# Shaping a minibinder against the toxin RelE

The surface our binder covers is a patch of β-strands, bordered by loops and a short stretch of helix, on the addiction module toxin RelE from the Parcubacteria group.

Target sequence, possibly one domain of the protein: MYKVFPSNQYRKSLKRVAQHKDFNVKKLDEIVLLLKNSEKLAPQYKDHELKGEYTGIRECHIQNDMLLLYRKEKDVLVLLLVDIGTHSYLFE

Starting binder, a helical chain of 63 residues: MSELEKEIEELRERLLELAEESEDPRIAAALRRFVRRMEKKGPSRFVARQLEDYLEFARRQAQ

The two are predicted to dock like this:
């Protein structure tokens, strides 16, 4: 079981995201629990590794255009939550 | 050397110092592997951010 480590950037972004009334915090919690327990995400979450300068970071979909960026550090069993937000917020 | 490149080098040096100081060989190995991974990517603001995040994590492990 992985220890969850929310980065400072993730915490700032989560505060911003949580202000949206459409944000489903229960879905986020479910995804984090699955990742923490080393479970593979169902296809609907579209979990995949990013490419280019983001290689090593994984992305999955929480809900419509709301993405979780994370990294698993297997050697130390840490789930690092890197960032959260819309595609434009994260990549533009 | 640009300011970004200097920032990244300093962050890498801090991580390697923590790896040298670590009493847990798994943590030391993870820190060194992460630094090598970031070196391969070249300089960018994203690399600097990842190094900062990992440094924060490493400091908490030392406590």
């Amino acid at each position: 079981m992985y220890k969850v480590f929310p980065s400072n950037q993730y915490r700032k972004s989560l505060k911003r995201v949580a202000q949206h009334k459409d944000f489903n915090v229960k879905k986020l919690d479910e995804i984090v629990l699955l990742l923490k327990n080393s479970e593979k995400l169902a296809p609907q979450y579209k979990d995949h590794e990013l490419k280019g300068e983001y290689t090593g970071i994984r992305e999955c979909h929480i809900q419509n255009d709301m993405l979780l960026l994370y990294r698993k550090e297997k050697d130390v069993l840490v789930l690092l939550l890197v960032d959260i937000g819309t595609h434009s917020y994260l990549f533009e | 050397m640009s300011e970004l490149e200097k920032e990244i080098e300093e962050l890498r040096e801090r991580l390697l110092e923590l790896a040298e100081e670590s009493e847990d060989p798994r943590i030391a190995a993870a820190l060194r592997r992460f630094v090598r991974r970031m070196e391969k990517k070249g300089p960018s603001r994203f690399v600097a951010r990842q190094l900062e995040d990992y440094l924060e994590f490493a400091r908490r492990q030392a406590q």

On the target, Phe5, Val78, Leu80 and Val82 give the strands a hydrophobic character, with charged Arg71 and Glu73 alongside. The loops supply Glu53, Tyr54, Ile57, Asp75 and Val76.

All structures and outcomes here come from computation, and none from an assay. Each variant is built on the best design so far and compared with it. All mutations are in the binder, which the model initially cannot place with confidence.

## Variant 1

What Arg33 to Tyr, Phe34 to Asp, Lys41 to Gln and Phe46 to Val do, basically, is reduce predicted binding. Neither this variant nor the start docks convincingly, so contacts cannot tell us why. We keep the starting design.

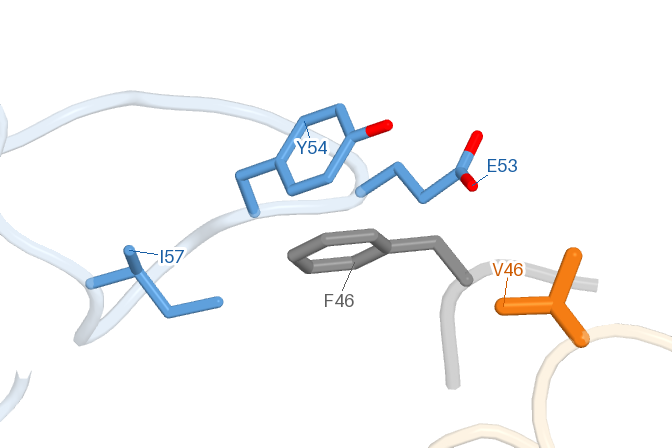
Phe46 to Val with target Glu53, Tyr54 and Ile57; close-ups show the old side chain in gray, the new in orange and the target's residues in blue. These views use one predicted model apiece and draw its polar contacts as dashes; the text goes by what most predictions agree on, which may be fewer bonds.

## Variant 2

Arg37 to Glu with Phe46 to Thr is expected to improve binding greatly. A defined complex appears: Glu37, in the second helix, forms a salt bridge with target Arg71, while Thr46, in the third, rests against target Glu53 and Tyr54. The original arginine may have repelled Arg71, though we cannot separate the two mutations. Both are carried forward.

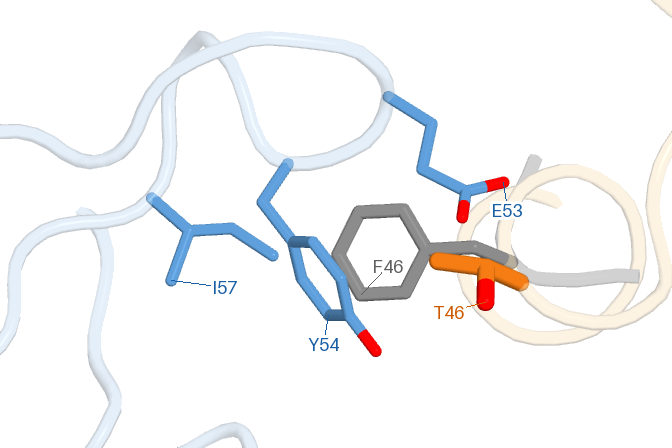
Phe46 to Thr with target Glu53, Tyr54 and Ile57.

## Variant 3

When Arg33 to Met and Phe34 to Asp are applied, predicted binding weakens sharply. Arg33 had paired with target Glu73 and Asp75, and Phe34 lay against target Arg71. Methionine cannot form salt bridges, and aspartate lacks the ring's broad face, which may be why the model can no longer place the binder. Both are dropped.

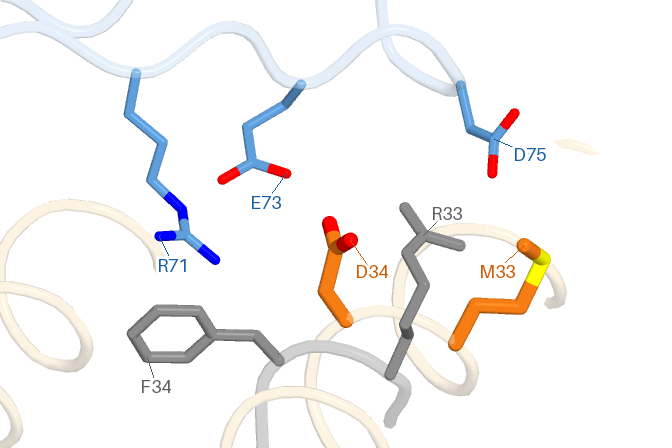
Arg33 to Met and Phe34 to Asp with target Arg71, Glu73 and Asp75.

## Variant 4

If the binder takes on Arg26 to Phe and Ser44 to Tyr, its modelled engagement with the target is impaired. Position 26 only grazes the target either way. In the loop, Tyr44 leans on target Glu53 without serine's hydrogen bond, and Lys41 and Gln50 lose their bonds to that residue's backbone. Binder Arg33 and Lys41 also approach the like-charged target Arg71. These shifts plausibly explain the loss, and neither mutation stays.

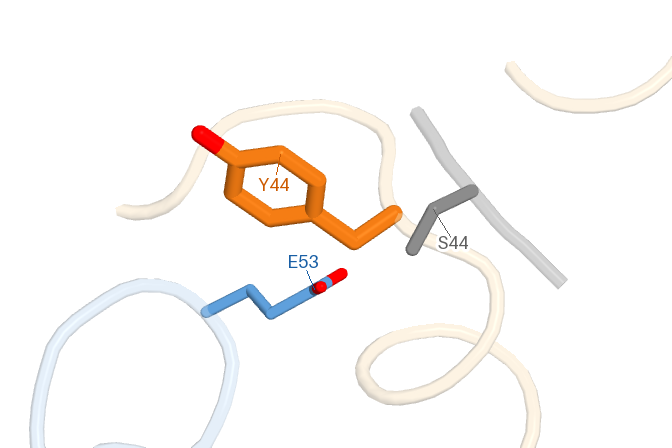
Ser44 to Tyr with target Glu53.

## Variant 5

What Arg26 to Tyr, Glu37 to Met, Arg49 to Tyr and Tyr54 to Leu do is cut predicted binding severely. No reliable complex remains. Methionine cannot keep the salt bridge to target Arg71, leucine cannot repeat binder Tyr54's hydrogen bond to target Glu73, and Arg49 had touched target Gln9. Any of these could matter, and the set is discarded.

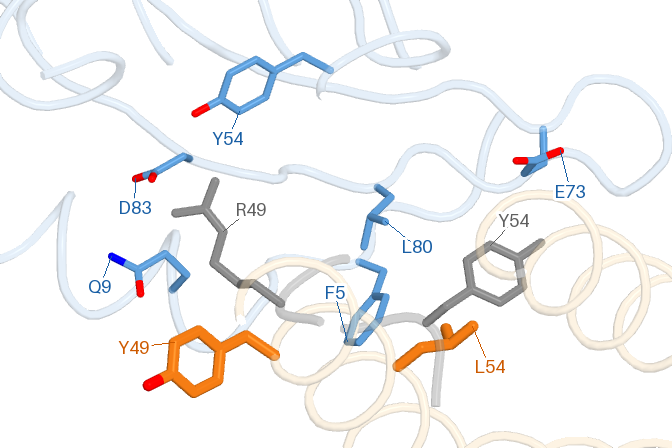
Tyr54 to Leu and Arg49 to Tyr with target Phe5, Gln9, Tyr54, Glu73, Leu80 and Asp83.

## Variant 6

Glu37 to Arg, Ser44 to Glu, Arg49 to Tyr and Tyr54 to Met are expected to weaken binding greatly. The docking again becomes uncertain. In the previous arrangement, Arg37 would face target Arg71 and Glu44 would face target Glu53, so charge repulsion is a reasonable suspect. Met54 also lacks tyrosine's hydroxyl. None is kept.

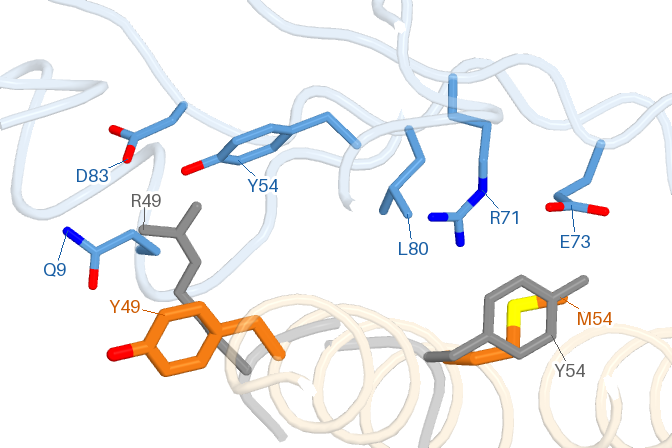
Tyr54 to Met and Arg49 to Tyr with target Gln9, Tyr54, Arg71, Glu73, Leu80 and Asp83.

## Variant 7

When Asp53 to Ile and Arg60 to Lys are applied, predicted binding strengthens greatly. Both sit in the third helix. Ile53 keeps the contact with target Ser7 and reaches Val82, a surface that probably suits a hydrocarbon better than a carboxylate. Lys60 still rests on target Phe5, without arginine's close approach to the positive target Arg11. Binder Lys41 and Tyr54 also gain hydrogen bonds to target Thr55 and Arg71, respectively. The pair joins the best design so far.

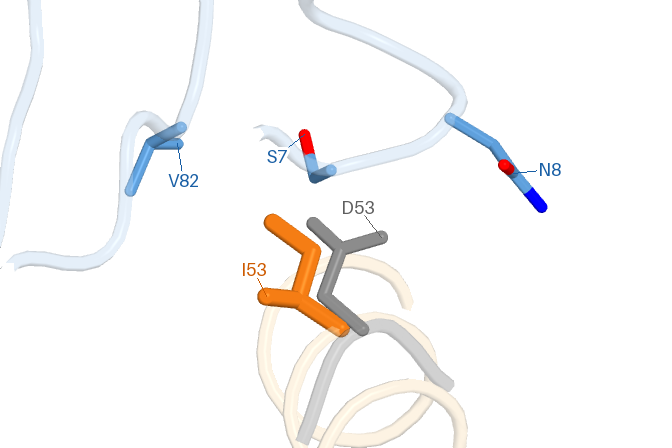
Asp53 to Ile with target Ser7, Asn8 and Val82.

## Variant 8

If the binder takes on Ser44 to Asn and Glu56 to Asp, its engagement will likely be much impaired, according to the model. Asn44 loses the hydrogen bond to target Glu53. The shorter Asp56 still touches target Phe5 and bonds to Asn8, but no longer lies along Ser7 and Asn8. Binder Lys60 also nears target Arg11. Even conservative changes seem to disturb the fit, and we drop both.

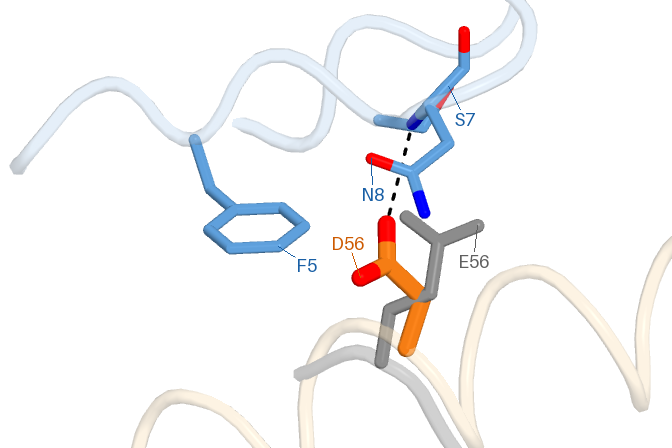
Glu56 to Asp with target Phe5, Ser7 and Asn8.

## Variant 9

What Glu37 to Tyr and Phe57 to Leu do is lower predicted binding steeply. Tyr37 trades the salt bridge with target Arg71 for a hydrogen bond to the target's Thr55 backbone. Leu57 keeps target Phe5 and Val78 but misses Leu80, which binder Ile53 picks up. The lost charge pair and smaller hydrophobic side chain may both contribute. Neither is retained.

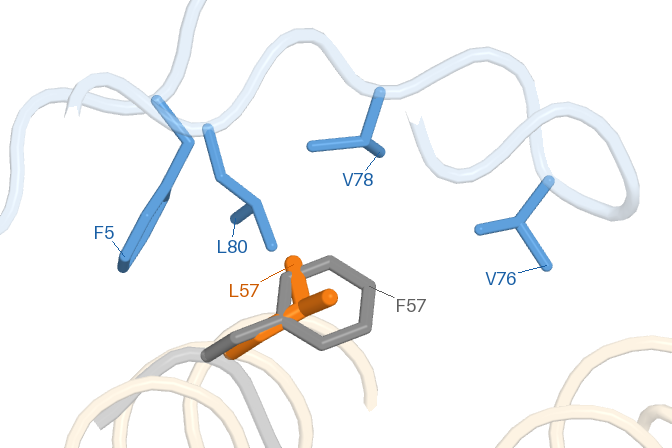
Phe57 to Leu with target Phe5, Val76, Val78 and Leu80.

## Variant 10

Ile27 to Thr, Ala30 to Val, Arg33 to His and Gln50 to Lys are expected to weaken binding substantially. The model finds no dependable placement. Ile27 and Ala30 had only brushed the target near Val76, and Gln50 lay against target Ile57. The clearest chemical cost is at 33, where a short, mostly neutral histidine is unlikely to replace arginine's salt bridges. The set is dropped.

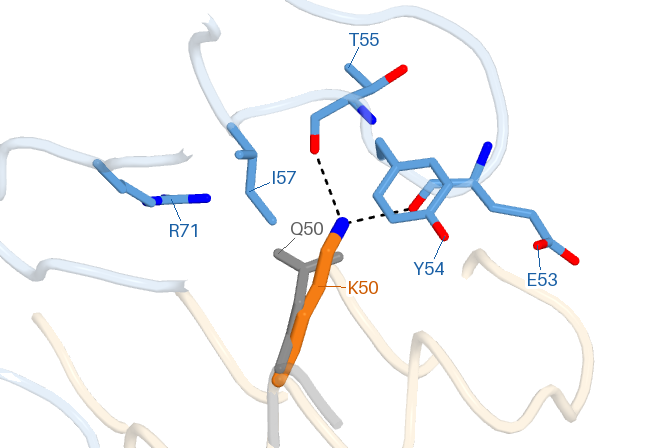
Gln50 to Lys with target Glu53, Tyr54, Thr55, Ile57 and Arg71.

## Variant 11

When Arg33 to Tyr, Lys41 to Arg, Tyr54 to Arg and Phe57 to Arg are applied, predicted binding falls sharply. The complex becomes uncertain. Phe57 had sat among target Phe5, Val78 and Leu80, probably a poor place for a charge. The mutations also remove Arg33's salt bridges and the Tyr54 ring that spanned target Arg71, Glu73 and Leu80. None is kept.

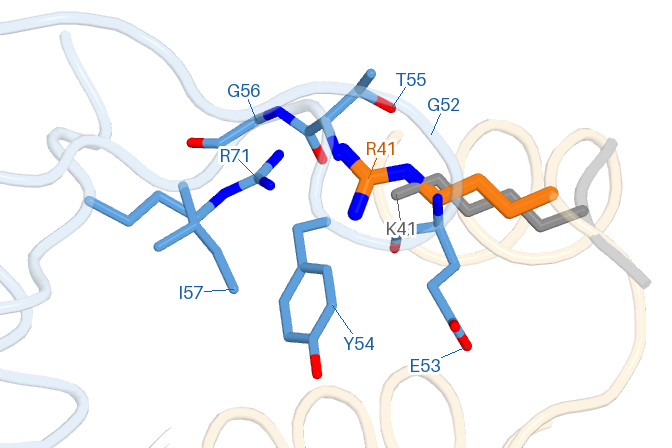
Lys41 to Arg, laid onto the earlier design's pose, with target Gly52 through Ile57 and Arg71.

## Variant 12

If the binder takes on Phe34 to Trp and Tyr54 to Arg, its modelled engagement is badly impaired. Trp34 leaves target Arg71 for Glu73 and Val76. Arg54 forms a salt bridge with target Glu73, but loses Leu80 and sits beside the like-charged Arg71. Binder Lys41 also loses hydrogen bonds. Neutral tyrosine may simply suit these mixed charges better. Both are dropped.

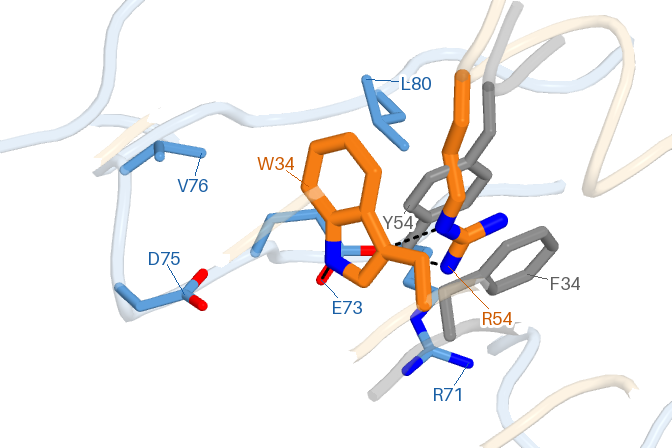
Tyr54 to Arg and Phe34 to Trp with target Arg71, Glu73, Asp75, Val76 and Leu80.

## Variant 13

What Glu56 to Lys and Phe57 to Gln do is reduce predicted binding drastically. The binder has no clear placement. Glu56 had bonded to the backbone of target Asn8, probably as an acceptor, a role lysine cannot fill. Polar glutamine is likewise an unlikely substitute for a ring on the hydrophobic strands. Neither stays.

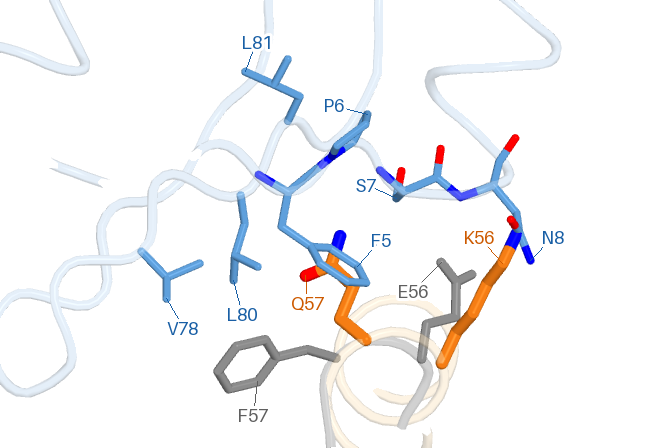
Phe57 to Gln and Glu56 to Lys, laid onto the earlier design's pose, with target Phe5 through Asn8, Val78, Leu80 and Leu81.

## Variant 14

Glu37 to Thr with Glu56 to Ser is expected to weaken binding greatly. The model again cannot settle on a complex. Both replacements are short and neutral, presumably unable to match the glutamates' hold on target Arg71 and Asn8. We keep the glutamates.

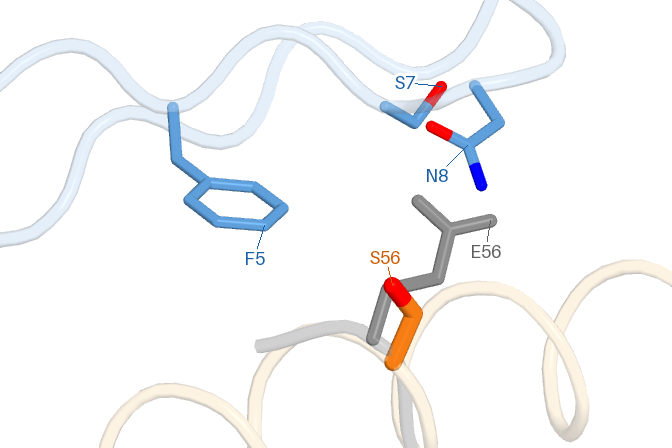
Glu56 to Ser with target Phe5, Ser7 and Asn8.

## Variant 15

When Arg33 to Asn, Lys41 to Arg, Ser44 to Glu and Tyr54 to Asn are applied, predicted binding weakens sharply. Arg41 preserves the backbone bonds to target Glu53 and Thr55, but Glu44 loses serine's hydrogen bond. Asn33 only skims target Asp75, and Asn54 hardly reaches target Glu73 and Leu80, suggesting both are too short. The set is discarded.

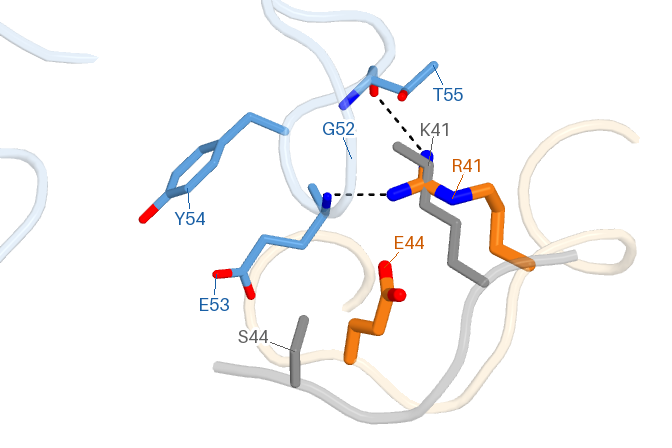
Lys41 to Arg and Ser44 to Glu with target Gly52, Glu53, Tyr54 and Thr55.

## Variant 16

If the binder takes on Ile27 to Leu, Ala29 to Arg, Lys41 to Gln and Gln50 to His, its modelled engagement is enhanced. Leu27 settles onto target Val76, and Arg29 adds a salt bridge to target Asp75 where alanine made no steady contact. His50 keeps target Ile57, adds Tyr54 and bonds to the Glu53 backbone. Gln41 gives up lysine's hydrogen bonds and merely rests on target Glu53, while binder Ile53 shifts from target Ser7 and Val82 to Gln9. The gains apparently outweigh the losses, and all four mutations are carried forward.

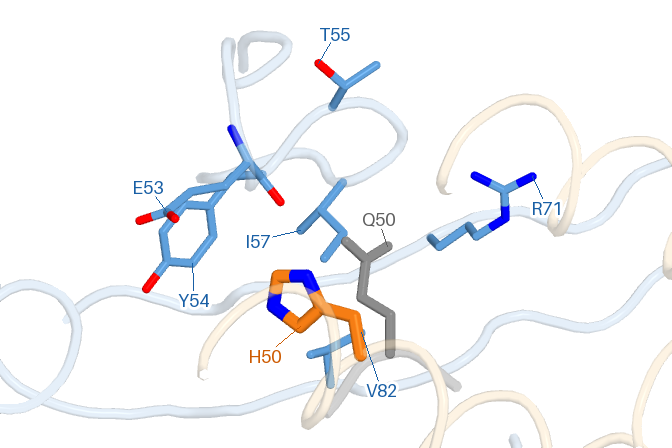
Gln50 to His with target Glu53, Tyr54, Thr55, Ile57, Arg71 and Val82.

## What this target wants

Variant 16 is the best design overall, with a confidently modelled interface and far better predicted binding than the start.

Final sequence: MSELEKEIEELRERLLELAEESEDPRLARALRRFVREMEKQGPSRTVARHLEIYLEFARKQAQ

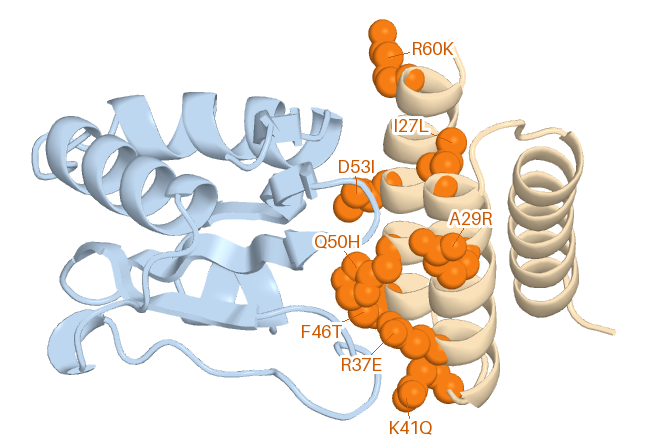
The final complex, with the target in pale blue, the binder in pale orange and side chains that differ from the start as orange spheres.

Because mutations always came in groups, individual preferences are inferences. Along the binder's second helix, the predictions favor complementary charges: Glu37 opposite target Arg71, Arg33 between target Glu73 and Asp75, and Arg29 beside Asp75. Phe34 and Leu27 add packing against target Arg71 and Val76.

On the third helix, they favor hydrophobic Ile53 and aromatic Phe57 over the target's strands, Tyr54 bonding to target Glu73, and a full-length Glu56 reaching target Asn8. Around target Glu53, they favor neutral hydrogen-bonding groups: Ser44, Thr46 and His50.

The changes to avoid, by these predictions, are positive charge facing target Arg71, polar residues at binder position 57, larger side chains at 44, and shorter ones at 33, 54 or 56.